Reading Mutations in a Minibinder Against a Restriction Endonuclease

The target is a restriction endonuclease from Aureimonas phyllosphaerae, possibly one domain of it.

Target sequence: MPSDLNLNLDRVTAALRSRRMPVDTEARLQAEIGAVLADMGIPVTAEYRLDQRNRIDFFADGIGIEAKIGGGRLSVWRQLERYAAFPSITALVLVGTVAVPSSISTCGGKPFRHVSVGAGWL

Starting binder, a 68-residue minibinder: QPLSPEEEDEIARRALRELMEYFDLPGETEEEVLEEAKRDPSLASFYEGAKEHYRQQRLAERRRRAQQ

Co-folded model of the target and the binder:
Amino acid sequence: MPSDLNLNLDRVTAALRSRRMPVDTEARLQAEIGAVLADMGIPVTAEYRLDQRNRIDFFADGIGIEAKIGGGRLSVWRQLERYAAFPSITALVLVGTVAVPSSISTCGGKPFRHVSVGAGWL
Amino acid sequence: QPLSPEEEDEIARRALRELMEYFDLPGETEEEVLEEAKRDPSLASFYEGAKEHYRQQRLAERRRRAQQ
């Protein structure tokens, strides 16, 4: 429960929203997300292992970041809820083409942010 | 200050419709979706999160109106 969690989450979210993201593959989206995080200078782990069966695309100081270009809305939501249950996750960011209502700012009781990519860049 | 029962009902209906629209659930009635949400923690969590959002929105509107 560091006092700076909301500041880091806001900084990460803003940085991701300011970057034009490739949407042709998840791998390219992940690479660009990684570049944004590197430019911010915060320590980040790619492909962070939550346990033997669960891995999230990026992890930075408690913030889990998942890239998603496809997938069903419920399937993606269940994946995020599963990640939110891990104690190491203190906040989540979804970056991708799957729409999430602006009314949703928590996932599994933890801060959640959605970074929409794609349509606004074409 | 808590919202009235009528306000809570409106918030609940709004959150439920958002759940139904967002997930495109095969259950078509509000009652069917609510019963499914009782059995599915992910749907319940989404629904409760949406209710909290709309509750805070109404409280903010109440505060703004009181300042006018």

Nothing here was measured in a laboratory: the structures and the effects on binding all come from a model's predictions.

1. Verdict on F23→D together with F46→M, both made in the starting binder? Detrimental, by prediction: the pair is expected to bind worse, and the starting binder remains the current lead. In that lead, F23 on helix 1 lies against the target's R73, L74 and W77, while F46 on helix 3 packs against the target's W77, P101 and I104. The model does not settle on a reliable placement for the double mutant, so there are no new contacts to read. A likely reason for at least part of the loss is that D23 puts a negative charge where an apolar ring sat against L74 and W77. M46 is still apolar, and this step cannot say how much it contributes.

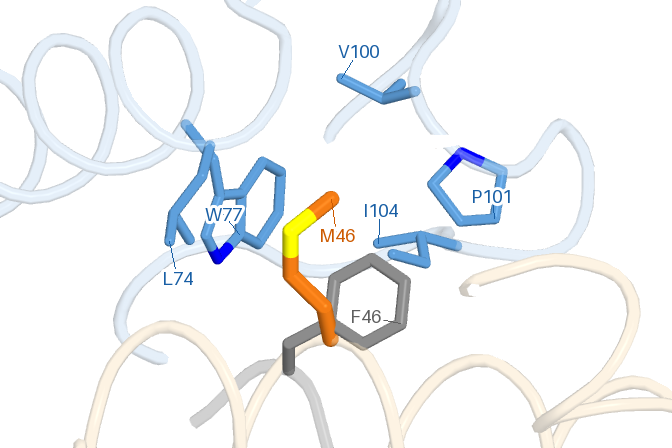
The F46→M mutation, with the old side chain in gray, the new one in orange and the target's L74, W77, V100, P101 and I104 in blue. Dashes in these pictures mark polar contacts in a single prediction; the text goes by what most predictions agree on, which may be fewer bonds.

2. True or false: F23→V, on its own, strengthens binding to the target. False; predicted binding gets much weaker, and the current lead stays as it was. This time only one residue of the binder changes. V23 is apolar, as F23 is, but it is smaller and has no aromatic ring. The model again gives no placement to trust, so what V23 would touch is unknown. The inference is that an apolar character alone is not enough here: the patch formed by the target's R73, L74 and W77 seems to need the larger surface of the phenylalanine.

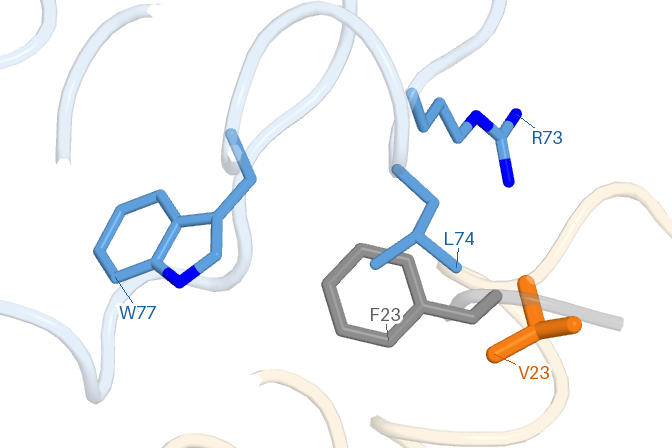
The F23→V mutation, with the target's R73, L74 and W77.

3. I'm tempted to drop Y22→V from the panel. Would that mean missing a better binder? No, drop it; binding is predicted to decline, and the current lead does not change. Y22 is the neighbor of F23 on helix 1, and it does several jobs. Its backbone hydrogen-bonds to the target's R73, its side chain hydrogen-bonds to the backbone of A99, and its ring packs against R73, A99, V100 and P101. The variant has no dependable modelled pose. Even so, valine has no polar group in its side chain, so it cannot replace the side-chain hydrogen bond to A99, and it offers less surface for packing. That probably accounts for the loss.

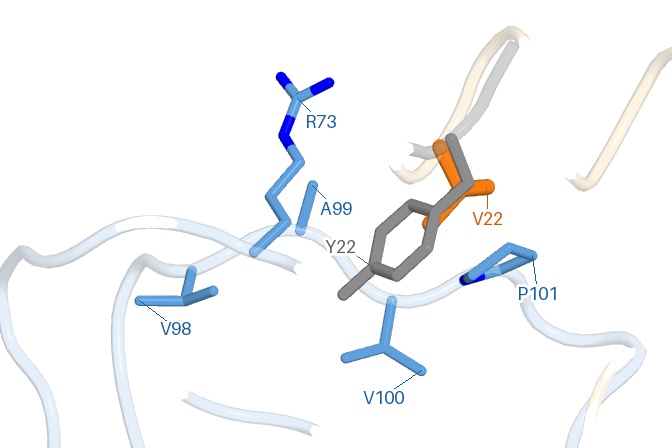
The Y22→V mutation, with the target's R73, V98, A99, V100 and P101.

4. Answer with up, down, or flat: how does the variant carrying both F23→I and D40→N affect binding? Down, and by a large margin in the prediction; the current lead holds. F23 is the helix 1 aromatic already met. D40 sits in a loop of the binder and forms a salt bridge with the target's R78. Isoleucine is apolar but has no ring, and asparagine is polar but has no charge, so N40 cannot form that salt bridge. Either change could plausibly hurt. The two come together, though, and the model offers no firm pose, so the loss cannot be divided between them.

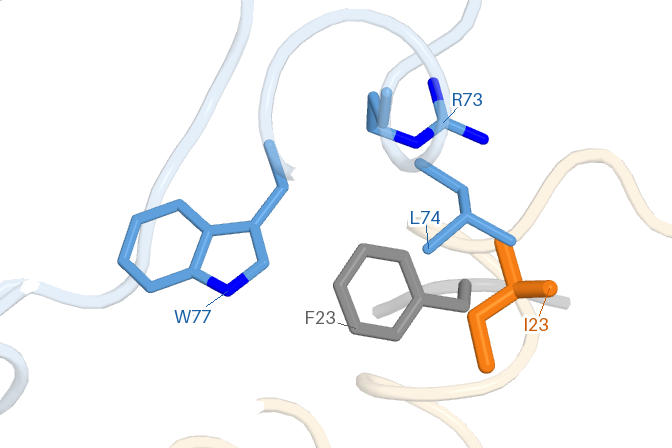
The F23→I mutation, with the target's R73, L74 and W77.

5. Could I trouble you to assess whether S42→A turns this binder into a better or a worse binder? A better binder, and by a large predicted margin, so A42 is carried forward in the new current lead. Position 42 is on helix 3. In the old lead, the backbone of S42 hydrogen-bonds to the target's W77. A42 keeps that bond, which does not depend on the side chain, and the model now also shows it packing against the target's R78 and E81. The likely inference is that a small, apolar side chain suits this spot better than a small polar one.

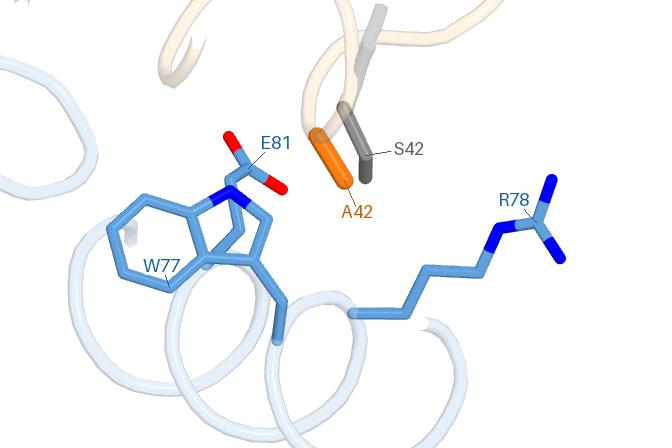
The S42→A mutation, with the target's W77, R78 and E81.

6. Verdict on Q1→N, made in the lead that carries A42? Neutral: predicted binding is about the same, and the current lead stays put. Residue 1 is in the loop at the start of the binder, and neither Q1 nor N1 has a lasting contact with the target. Both side chains are polar and uncharged, and they differ mainly in length. With nothing from the target nearby, there is little for that difference to act on.

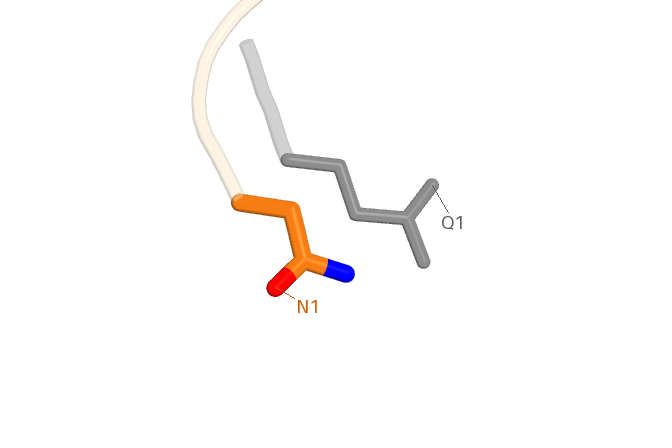
The Q1→N mutation, with no target residue close enough to be drawn.

7. True or false: E21→A and P26→E, made together, strengthen binding to the target. True, predicted binding improves, and both mutations join the current lead. The contacts do not show why. E21 on helix 1 only grazes the target's R73, and A21 does the same. P26 is in a loop with no steady contact to the target, and E26 finds none either. The gain is credited to the pair, since neither mutation was tried alone.

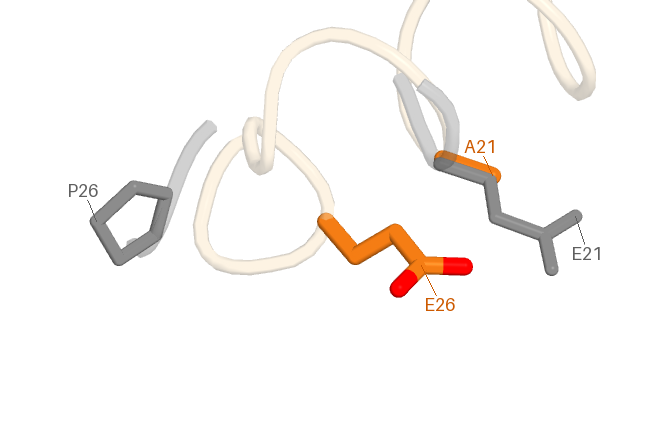
The E21→A and P26→E mutations, with no target residue close enough to be drawn.

8. I'm tempted to drop the pair L19→M and G49→A from the panel. Would that mean missing a better binder? Yes, keep it; the pair is predicted to bind better, and both mutations enter the current lead. Residue 19, on helix 1, has no steady contact with the target either before or after. Residue 49, on helix 3, is different: G49 makes only slight contact with the target's S103 and T106, while A49 packs against I104 and T106. Glycine has no side chain to offer and alanine adds a small apolar one, which may explain the gain. It remains an inference, because M19 arrived at the same time.

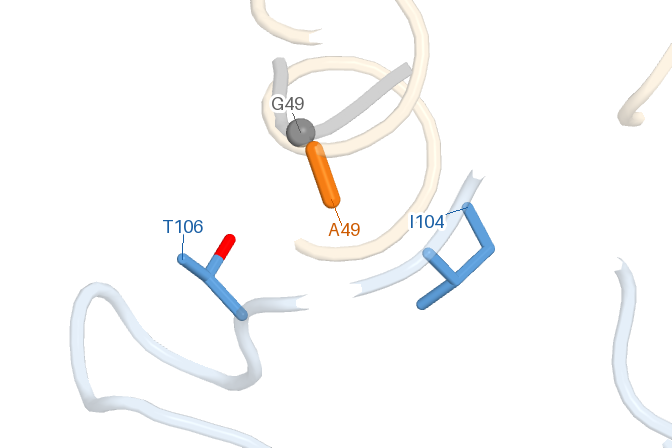
The G49→A mutation, with the target's I104 and T106.

9. Answer with up, down, or flat: how does the A42→K variant affect binding? Down, far down in the prediction, and A42 stays in the current lead. K42 keeps the backbone hydrogen bond to the target's W77, still packs against R78 and E81, and even adds L74. Yet the binder's D40 loses its salt bridge with R78. Lysine brings a positive charge close to the target's R78, which is also positive, and that is the probable source of the trouble. More contacts do not make up for it here.

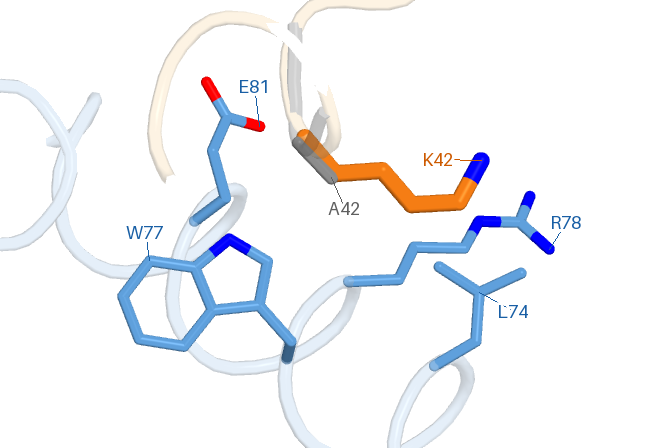
The A42→K mutation, with the target's L74, W77, R78 and E81.

10. Could I trouble you to assess whether P2→Q turns this binder into a better or a worse binder? Neither; it stays comparable by prediction, and the current lead is unchanged. Residue 2 belongs to the same opening loop as Q1. Neither P2 nor Q2 has a steady contact with the target, so swapping an apolar side chain for a polar one has no target surface to work on.

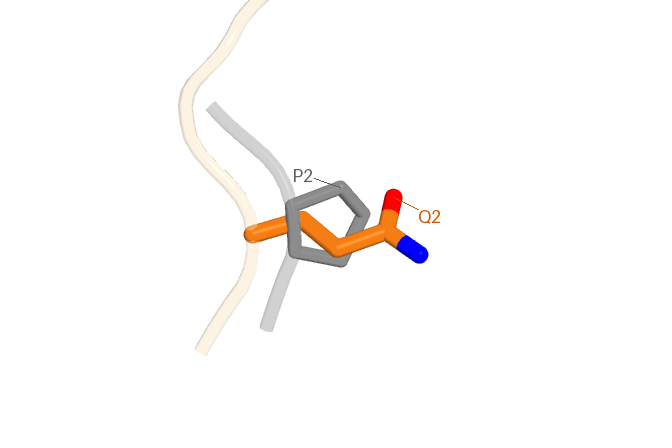
The P2→Q mutation, with no target residue close enough to be drawn.

11. Verdict on A42→S with A49→G, which puts the starting residues back at two positions on helix 3? Detrimental, with a large predicted loss, so the current lead keeps both alanines. G49 falls back to a slight touch on the target's S103 and T106, giving up the packing on I104. S42, however, shows the same contacts as A42: the backbone hydrogen bond to W77 and packing on R78 and E81. The binder's S45 also gains a hydrogen bond to E81, which does not rescue the variant. The loss fits a preference for small apolar side chains at both positions, but the step does not separate them.

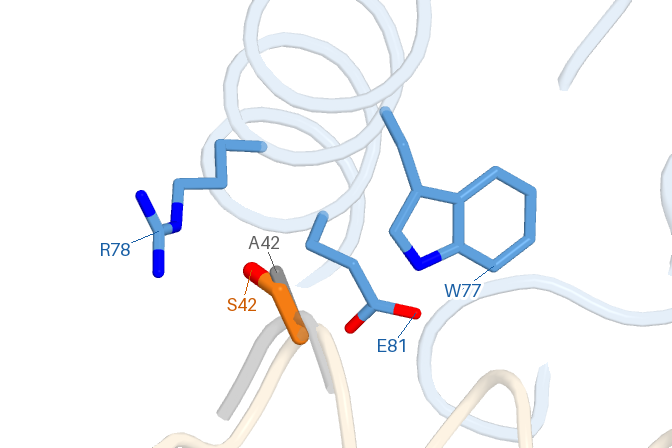
The A42→S mutation, with the target's W77, R78 and E81.

12. True or false: F23→Y and D40→G, made together, strengthen binding to the target. False; predicted binding gets much weaker, and the current lead stands. Y23 keeps an aromatic ring but adds a polar hydroxyl next to the target's L74 and W77. G40 has no side chain, so it cannot form the salt bridge that D40 makes with R78. The model gives no trustworthy pose. The lost charge is a reasonable suspect, but how much tyrosine matters stays open.

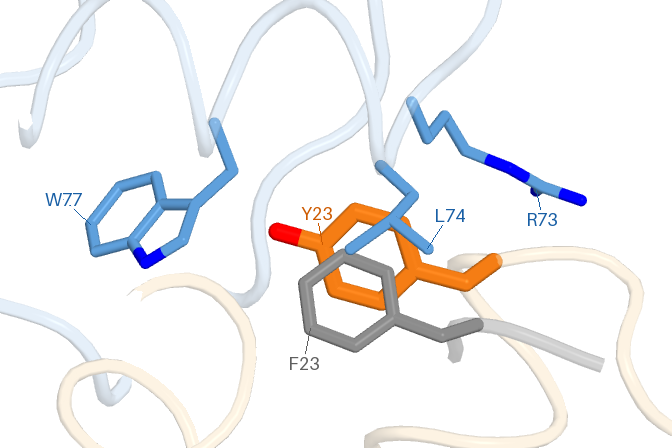
The F23→Y mutation, with the target's R73, L74 and W77.

13. I'm tempted to drop the pair Y22→D and F23→P from the panel. Would that mean missing a better binder? No, drop it; binding is predicted to decline sharply, and the current lead is kept. The binder shifts on the target. D22 gains a salt bridge with R73, side-chain hydrogen bonds to the backbones of R73 and L74, and packing on G72 and R73, while P23 makes only faint contact with G72. R14, E18 and D24 of the binder pick up new hydrogen bonds as well. Against that, E18 loses its bond to S103, A42 its backbone bond to W77, and S45 its bond to the backbone of G108. The likely lesson is that new polar contacts do not repay the loss of two aromatic side chains.

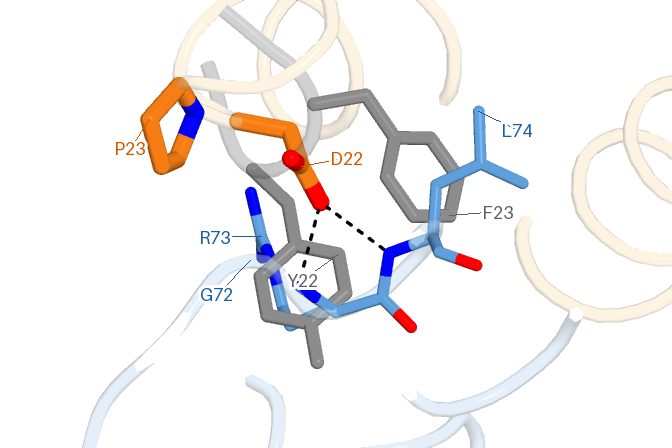
The Y22→D and F23→P mutations, with the old binder laid onto the new pose and the target's G72, R73 and L74.

14. Answer with up, down, or flat: how does the variant with Y22→I and A49→V affect binding? Down, by a large predicted margin, with no change to the current lead. I22 keeps the backbone hydrogen bond to the target's R73 and packs on R73, A99 and P101, but it loses V100 and the side-chain bond to the backbone of A99. V49 packs on I104 and no longer on T106. Some contacts appear elsewhere, including a salt bridge between the binder's D24 and R73. Isoleucine has no polar group to replace tyrosine's, which probably contributes, though V49 may share the blame.

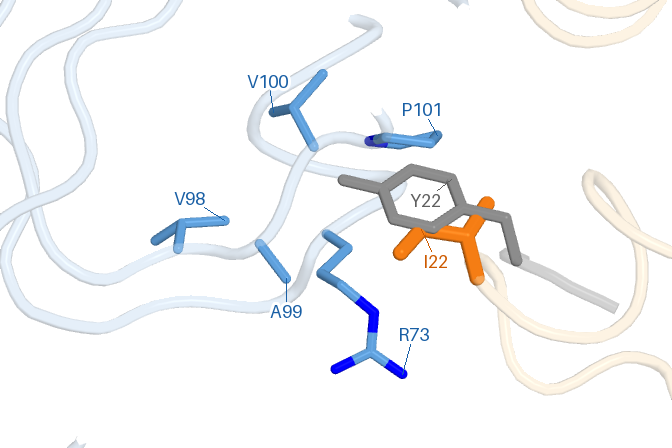
The Y22→I mutation, with the target's R73, V98, A99, V100 and P101.

15. Could I trouble you to assess whether L43→A with A49→V turns this binder into a better or a worse binder? A worse binder, by prediction, and the current lead survives. Residue 43, on helix 3, only brushes the target's L74, as leucine or as alanine. V49 again packs on I104 but loses T106. Y22, though not mutated, gives up its hydrogen bond to the backbone of A99 and its packing there. Valine is apolar like alanine but bulkier, so size may be the problem at 49; L43→A cannot be ruled out as a cause.

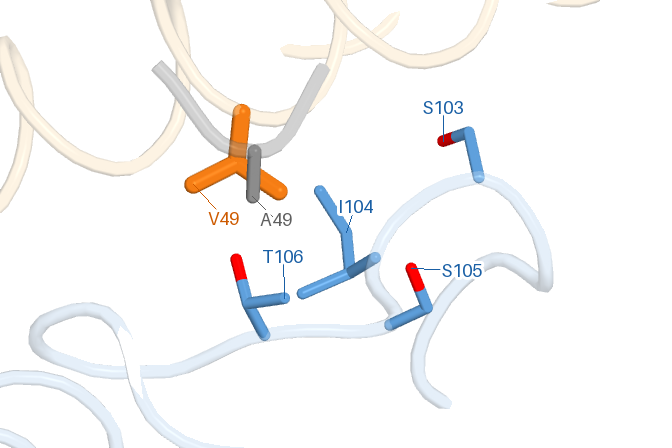
The A49→V mutation, with the target's S103, I104, S105 and T106.

16. Verdict on S45→E? Detrimental, and by a large margin in the prediction, so the current lead keeps S45. On helix 3, S45 uses its side chain to hydrogen-bond to the backbone of the target's G108. E45 keeps that bond and also packs on E81. But both E45 and E81 are negatively charged, and their closeness is the likely reason for the loss.

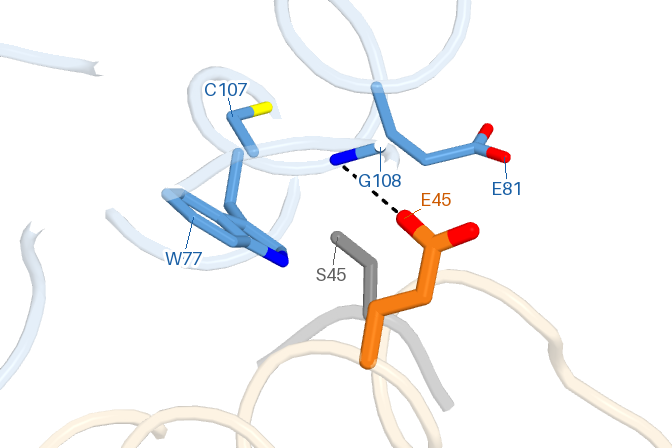
The S45→E mutation, with the target's W77, E81, C107 and G108.

So the best design overall is the one reached at step 8, carrying L19→M, E21→A, P26→E, S42→A and G49→A. It is predicted to bind far better than the starting binder.

Final binder sequence: QPLSPEEEDEIARRALREMMAYFDLEGETEEEVLEEAKRDPALASFYEAAKEHYRQQRLAERRRRAQQ

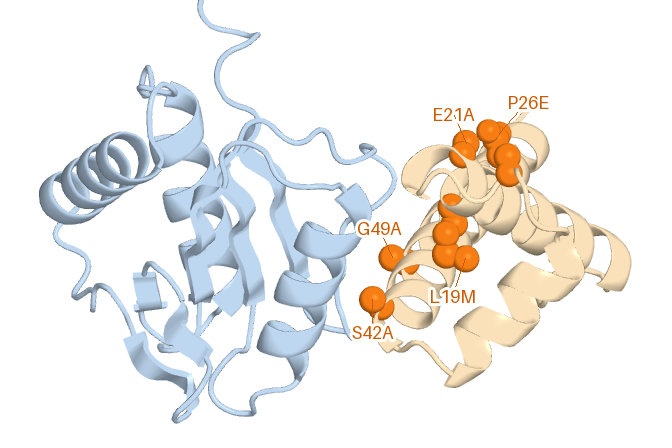
The whole final complex, with the target in pale blue, the binder in pale orange and the side chains that differ from the start as orange spheres.

What does this target want from a binder? On helix 1, the predictions favor two neighboring aromatics. Position 22 wants tyrosine, which packs around the target's R73, A99, V100 and P101 and hydrogen-bonds to A99; valine alone falls short, and isoleucine and aspartate fail in pairs. Position 23 wants phenylalanine against R73, L74 and W77. Valine alone costs a great deal there, and every other replacement was tried only alongside a second mutation.

On helix 3, position 42 wants a small apolar side chain: alanine beats serine, and lysine, with its positive charge near R78, is strongly disfavored. Position 49 also seems to want alanine, with glycine too small and valine perhaps too large, though it was never tested alone. Position 45 suits serine; avoid a negative charge there, facing E81. F46 packs on W77, P101 and I104 and is best kept apolar and large, but its one replacement came with another mutation.

In the loop, D40 pairs its negative charge with R78. Keeping it is the cautious choice, although its own contribution was never isolated. The bond from E18 to S103 and the packing of H53 on S103 belong to the final interface too, but neither residue was mutated. At the binder's opening loop, positions 1 and 2 appear free to vary, at least for the changes tried. The gain from E21→A with P26→E is a reminder that the contacts do not explain every predicted improvement.